Engineer: The target is a helix-turn-helix domain-containing protein from Clostridium perfringens.

Target sequence: MCYKISLKNIRSYRKLKGYSQLRLAEEIGTSPATISRLENDREKAPKLDVIEQIGNVLKVSPFDLMELYEK

Starting nanobody sequence: ELQLVESGGGLVQAGGSLTVSCAASGRTISTYVMGWSRQAPGKERELVAGITRSGKTNYADSVKGRFTISRDNAKNTLYLQMNSLKPEDTAMYYCAAAGGRSPYGDDDDDANYWGQGTQVTVSG

Co-folded model of the target and the binder:
């Protein structure tokens, strides 16, 4: 049994909260390109502190930003 | 394309309960993060409840313990049960869907769908 974590809920909650990628990036001190890669599961080594910062800005638990899938 | 239609709003006395519904068509809601937002006159839109694809729920502090979000995938319908209603809960309530994966191989990752809203008015 293999598990994969997806961060696509970042995009979902960002949109539901009315944040642009640029605004979210500015508030956590990163680039919009980094937000885009995270939201599309294209970041090779996502850092937990960045996920926590996103959750703090969006007022969403970091665990709600992640989905666990079985392979 | 996902279409969302809210219903069930109305006038209710403070302390009362009301359930609003969101009927979805065009796509299944099971692949989206779904939410209820509200907007009162002169205020910014506020996400009050969200539910992830796996069923995890999130609530704004202002409604925690009083509101319950749920969905029925078989009926393709999202619900918001509102208890212990206060005049401050008076708002237009919107159903929303953001980001999704289709089980039929058709991803909708850029989704940002909103209904037209249903009015909830709580008299004191």
């Amino acid at each position: 049994m293999c598990y994969k974590i997806s961060l696509k809920n970042i995009r979902s909650y960002r949109k539901l909260k009315g944040y642009s990628q640029l605004r979210l990036a500015e508030e956590i001190g990163t680039s919009p390109a980094t937000i885009s890669r995270l939201e599309n599961d294209r970041e090779k080594a996502p850092k937990l502190d960045v996920i926590e910062q996103i959750g703090n800005v969006l007022k969403v638990s970091p665990f709600d930003l992640m989905e666990l899938y079985e392979k | 394309e996902l279409q969302l239609v809210e219903s069930g709003g109305g006038l209710v006395q403070a302390g009362g309960s009301l359930t609003v519904s969101c009927a979805a068509s065009g796509r299944t809601i099971s692949t989206y993060v779904m939410g209820w937002s509200r907007q009162a006159p002169g205020k910014e839109r506020e996400l009050v409840a969200g539910i992830t694809r796996s069923g995890k729920t999130n609530y704004a502090d202002s409604v925690k313990g009083r509101f319950t979000i749920s969905r029925d995938n078989a009926k393709n319908t999202l619900y918001l049960q509102m208890n212990s209603l206060k005049p401050e809960d008076t708002a237009m309530y919107y159903c929303a869907a953001a980001g999704g994966r289709s089980p039929y191989g058709d991803d909708d990752d850029d989704a940002n769908y909103w209904g037209q809203g249903t009015q909830v008015t709580v008299s004191g």

Analyst: Every structure and effect on binding here is a computed prediction, presumably a reasonable guess, and none is a measurement.

Engineer: True or false: with R53T+G99Y, the binder no longer binds as well as the starting sequence.

Analyst: True, it is predicted to bind less well. Binder R53, in CDR2, hydrogen-bonds to target N9 and lies against target E67, while G99, in CDR3, grazes target S12. Threonine may lack the reach and tyrosine the room, but the mutant cannot be placed reliably.

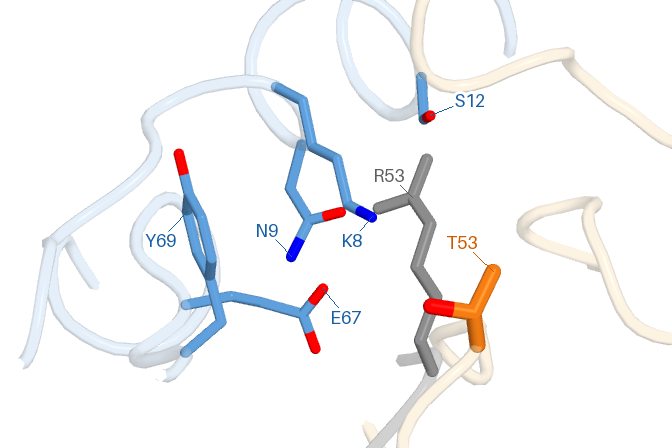
R53T near target N9 and E67, with the old side chain gray, the new one orange and target residues blue. The close-ups each come from a single predicted structure, whose polar contacts are dashed; a bond that most other predictions lack is treated as absent in the text.

Engineer: Does R53L+D110F disrupt association with the target?

Analyst: Yes, predicted association weakens. Leucine cannot reproduce arginine's hydrogen bond to target N9, and phenylalanine adds a hydrophobic ring where binder D110 has a backbone hydrogen bond with target K15. The new contacts are uncertain, and either substitution could be responsible.

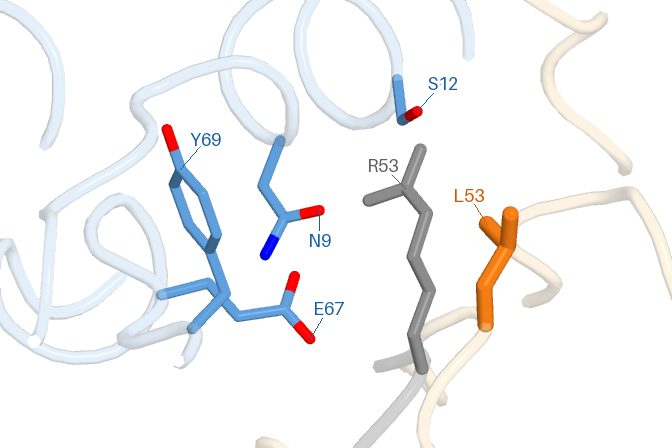
R53L beside target N9, S12 and E67.

Engineer: Does K56R+D110N enhance binding?

Analyst: Yes, it enhances predicted binding and becomes the parent sequence. Binder K56 hydrogen-bonds to the backbone of target F63 and rests against D64; arginine instead rests against F63 and forms a salt bridge with D64. Binder N110 keeps the backbone bond with target K15, while binder R53 loses its bond to target N9. The salt bridge plausibly helps, though this pair cannot separate the two substitutions.

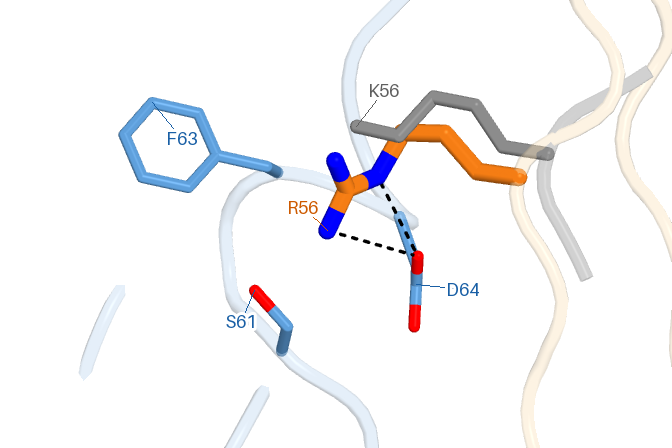
K56R beside target S61, F63 and D64.

Engineer: Would you keep V33L or drop it?

Analyst: Drop it; predicted binding suffers badly. Binder V33, in CDR1, sits against target helix residues S12 and Y13. Leucine is also hydrophobic but larger, and it yields no dependable pose, which suggests a tight space.

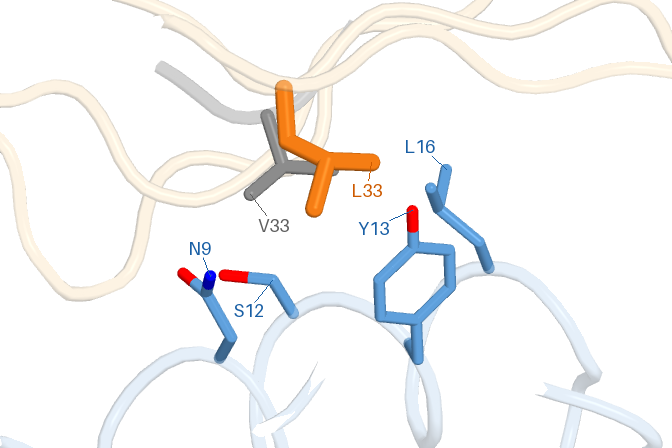
V33L with target S12, Y13 and L16.

Engineer: Before I put G99T+R101S on the order sheet, does it hurt binding?

Analyst: Yes, expected binding falls sharply. In the parent sequence, G99 and R101 have backbone hydrogen bonds with target S12 and K8, respectively, and R101 also leans on K8. Threonine may restrict the loop and serine may lose that packing, but the mutant's position is unresolved.

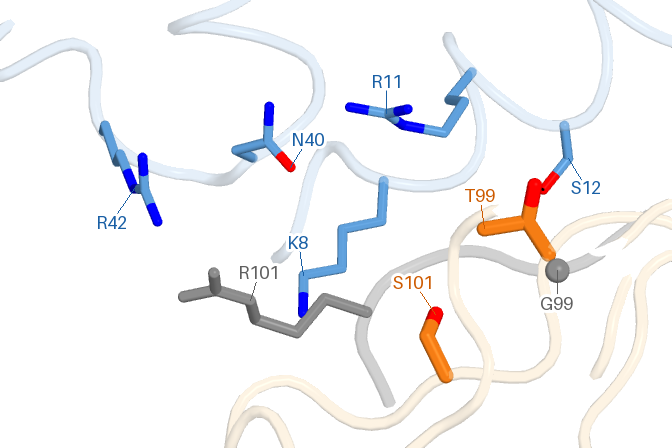
G99T+R101S near target K8, R11 and S12.

Engineer: True or false: with N112L, the binder no longer binds as well as the parent sequence.

Analyst: False; it is predicted to bind better, so N112L joins the parent sequence. Both side chains at this CDR3 position touch target K15, and leucine may better suit the hydrocarbon stretch of that lysine. Nearby, binder N110 gains a hydrogen bond to target R11.

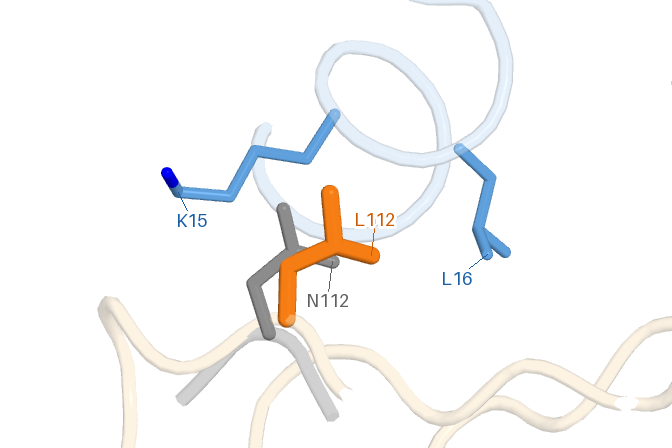
N112L beside target K15 and L16.

Engineer: Does I51V+A96W disrupt association?

Analyst: Yes, modelled association is severely disrupted. Binder I51, in CDR2, only brushes target Y13, as A96, in CDR3, does target L16. Tryptophan's bulk could disturb the interface or the nanobody itself, but without a trustworthy pose the contacts don't settle the cause.

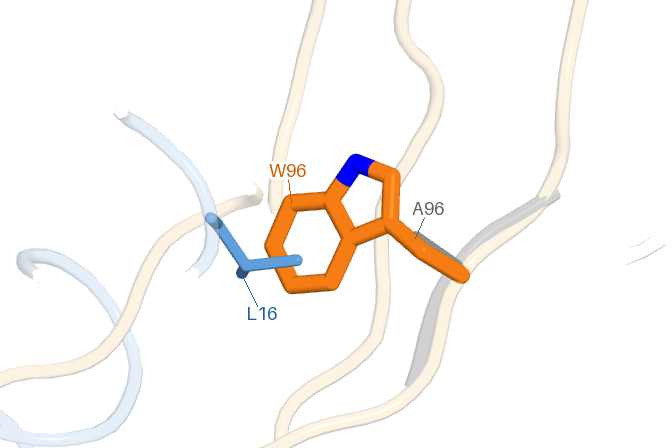
A96W near target L16, with the mutant laid onto the earlier design's pose.

Engineer: Does V33Q+N58I enhance binding?

Analyst: No, it greatly reduces predicted binding. Both binder positions meet target Y13, and N58, in CDR2, hydrogen-bonds to it while also touching target V60. No clear binding mode emerges, but isoleucine cannot make that side-chain bond, and glutamine, like leucine, may be too long for position 33.

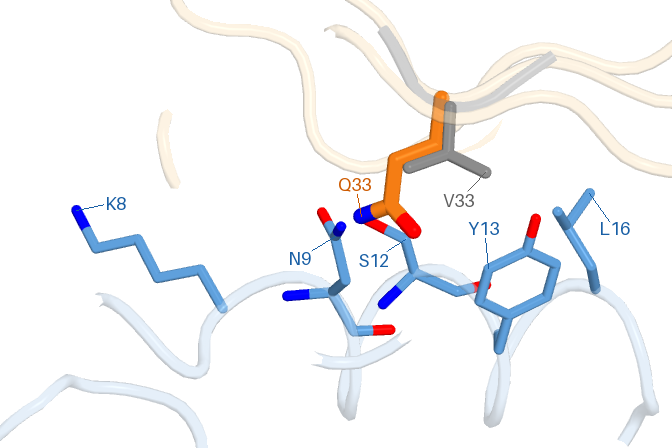
V33Q near target S12 and Y13, superimposed on the earlier design's pose.

Engineer: Would you keep R56H+D109Q or drop it?

Analyst: Drop it; computed binding suffers. Histidine stays against target F63 but trades the salt bridge with target D64 for a hydrogen bond. In CDR3, D109 has salt bridges with target K8 and R11, which glutamine hardly contacts. Binder R53 gains a hydrogen bond to target Y69 and binder N58 now touches D64, apparently too little to offset the lost charge pairing.

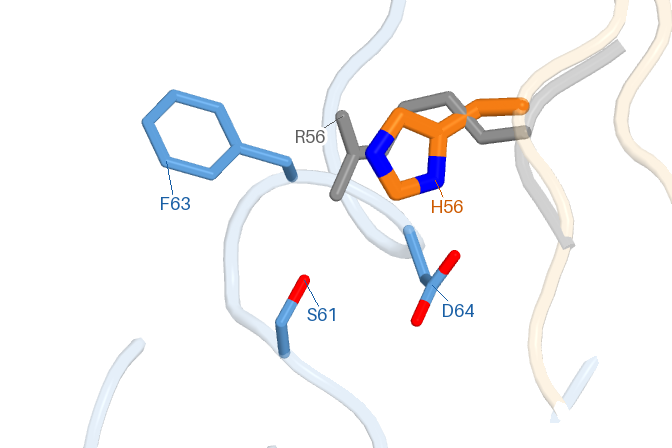
R56H beside target F63 and D64.

Engineer: Before I order T52L, does it hurt binding?

Analyst: Yes, the predicted loss is large. Leucine touches target Y13 and D64 just as threonine does, but its CDR2 neighbours suffer: R53 and S54 lose their hydrogen bonds with target E67, and N58 loses contact with target V60. The larger side chain probably displaces the loop.

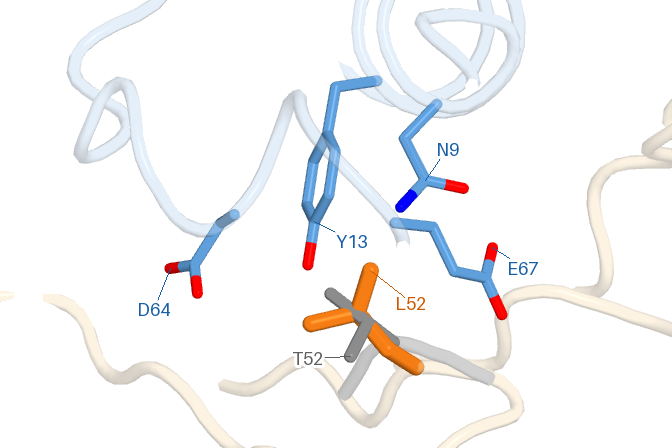
T52L among target Y13, D64 and E67.

Engineer: True or false: R53H+A111Y binds less well than the parent sequence.

Analyst: True, far less well in the prediction. Binder R53 hydrogen-bonds to target N9 in the current parent sequence and has a backbone bond with target E67, while A111, in CDR3, skims target K15. Histidine may be too short or tyrosine too bulky; the complex is too uncertain to tell.

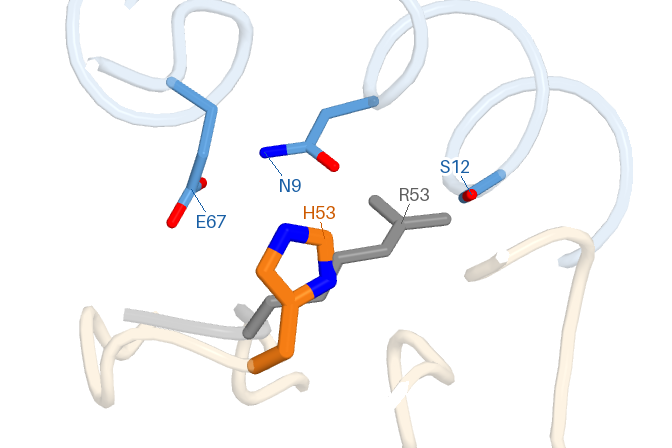
R53H near target N9, S12 and E67.

Engineer: Does A98S disrupt association?

Analyst: Yes, association is predicted to weaken. Binder A98, in CDR3, nestles against target S12 and L16, with a backbone hydrogen bond to S12. Serine keeps the packing and bonds to the S12 backbone, so the contacts explain little. Its hydroxyl may be less welcome beside hydrophobic L16.

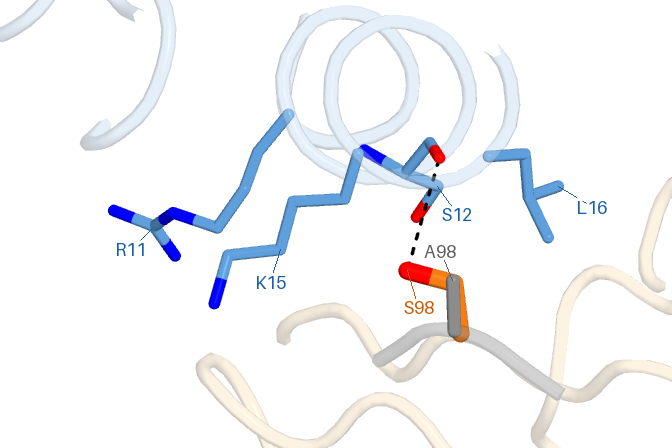
A98S beside target S12 and L16.

Engineer: Does S54N+A98S enhance binding?

Analyst: No, it reduces expected binding. Binder S98 behaves as before. In CDR2, the hydrogen bond from S54 to target E67 gives way to a backbone bond, and binder R101 picks up contact with target Y69. These changes apparently fail to make up for A98S.

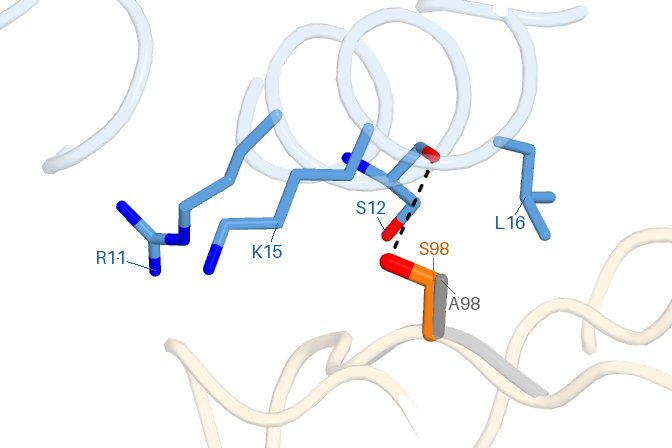
A98S with target R11, S12, K15 and L16.

Engineer: Would you keep N110L or drop it?

Analyst: Drop it; predicted binding is much weaker. The backbone bond with target K15 survives, but leucine cannot hydrogen-bond to target R11 as asparagine does. Binder D109 also loses its salt bridge with R11, and binder S54 its bond to target E67. Asparagine seems to support a wider polar network.

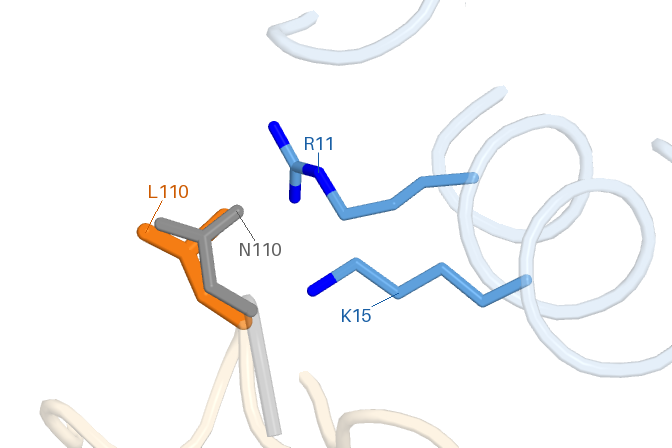
N110L beside target R11 and K15.

Engineer: Before N58R+A98H goes on the order sheet, does it hurt binding?

Analyst: Yes, modelled binding suffers heavily. Binder N58 fits against target Y13 and V60, and binder A98 against target S12 and L16. Both replacements are larger, so crowding is plausible, though there is no reliable structure to confirm it.

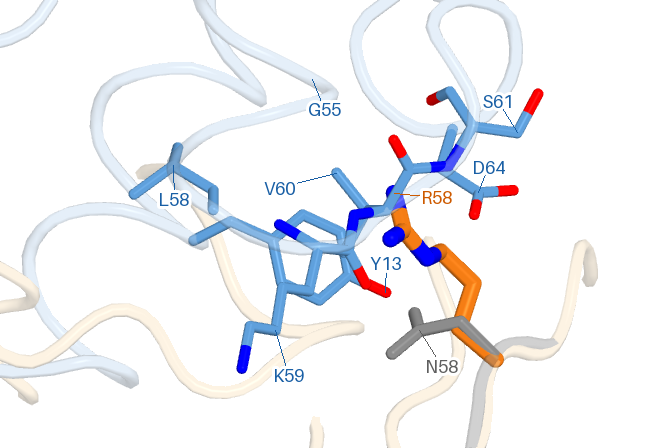
N58R near target Y13, V60 and D64, overlaid on the earlier design's pose.

Engineer: True or false: with R56K, the binder no longer binds as well as the parent sequence.

Analyst: True, it is predicted to bind far less well. Lysine hydrogen-bonds to the backbone of target F63 and M66 and touches target D64 without the salt bridge. Binder D109 also loses its salt bridge with target K8. This reversal isolates position 56 and suggests that arginine's reach and shape matter beyond its charge.

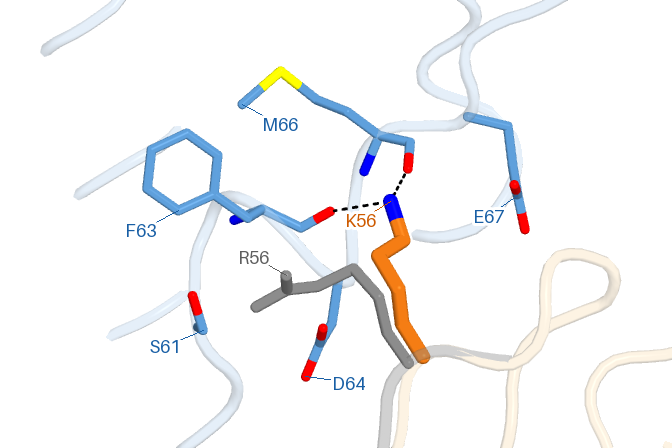
R56K with target F63, D64 and M66.

Engineer: Which sequence comes out best overall?

Analyst: The K56R+D110N+N112L mutant. It is predicted to bind far better than the starting sequence, with moderate confidence in the modelled interface.

Its sequence: ELQLVESGGGLVQAGGSLTVSCAASGRTISTYVMGWSRQAPGKERELVAGITRSGRTNYADSVKGRFTISRDNAKNTLYLQMNSLKPEDTAMYYCAAAGGRSPYGDDDDNALYWGQGTQVTVSG

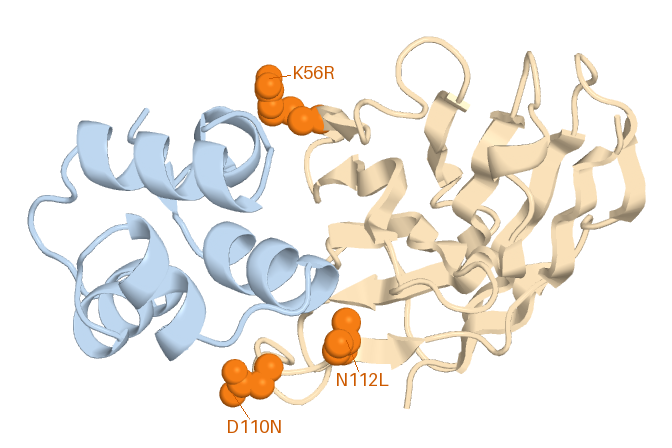
The whole final complex, with the target pale blue, the binder pale orange and side chains that differ from the start as orange spheres.

Engineer: What does this target want from a binder?

Analyst: The predictions favor complementary charges at two sites: binder R56 against target D64, and binder D109 against target K8 and R11. They also favor polar partners nearby, with binder N110 bonding to target R11, and binder R53, S54 and N58 to target N9, E67 and Y13, respectively.

Along the target helix carrying S12, Y13 and L16, they favor compact side chains at binder V33, T52 and A98. Framework L47 also lies against that helix, though no mutant tests it, and leucine is preferred to asparagine at binder 112, beside target K15.

The clearest things to avoid in the binder, by these predictions, are leucine at 33, 52 or 110, serine at 98 and lysine at 56. Replacing R53 or G99 also looks unfavorable, but that evidence comes only from paired substitutions.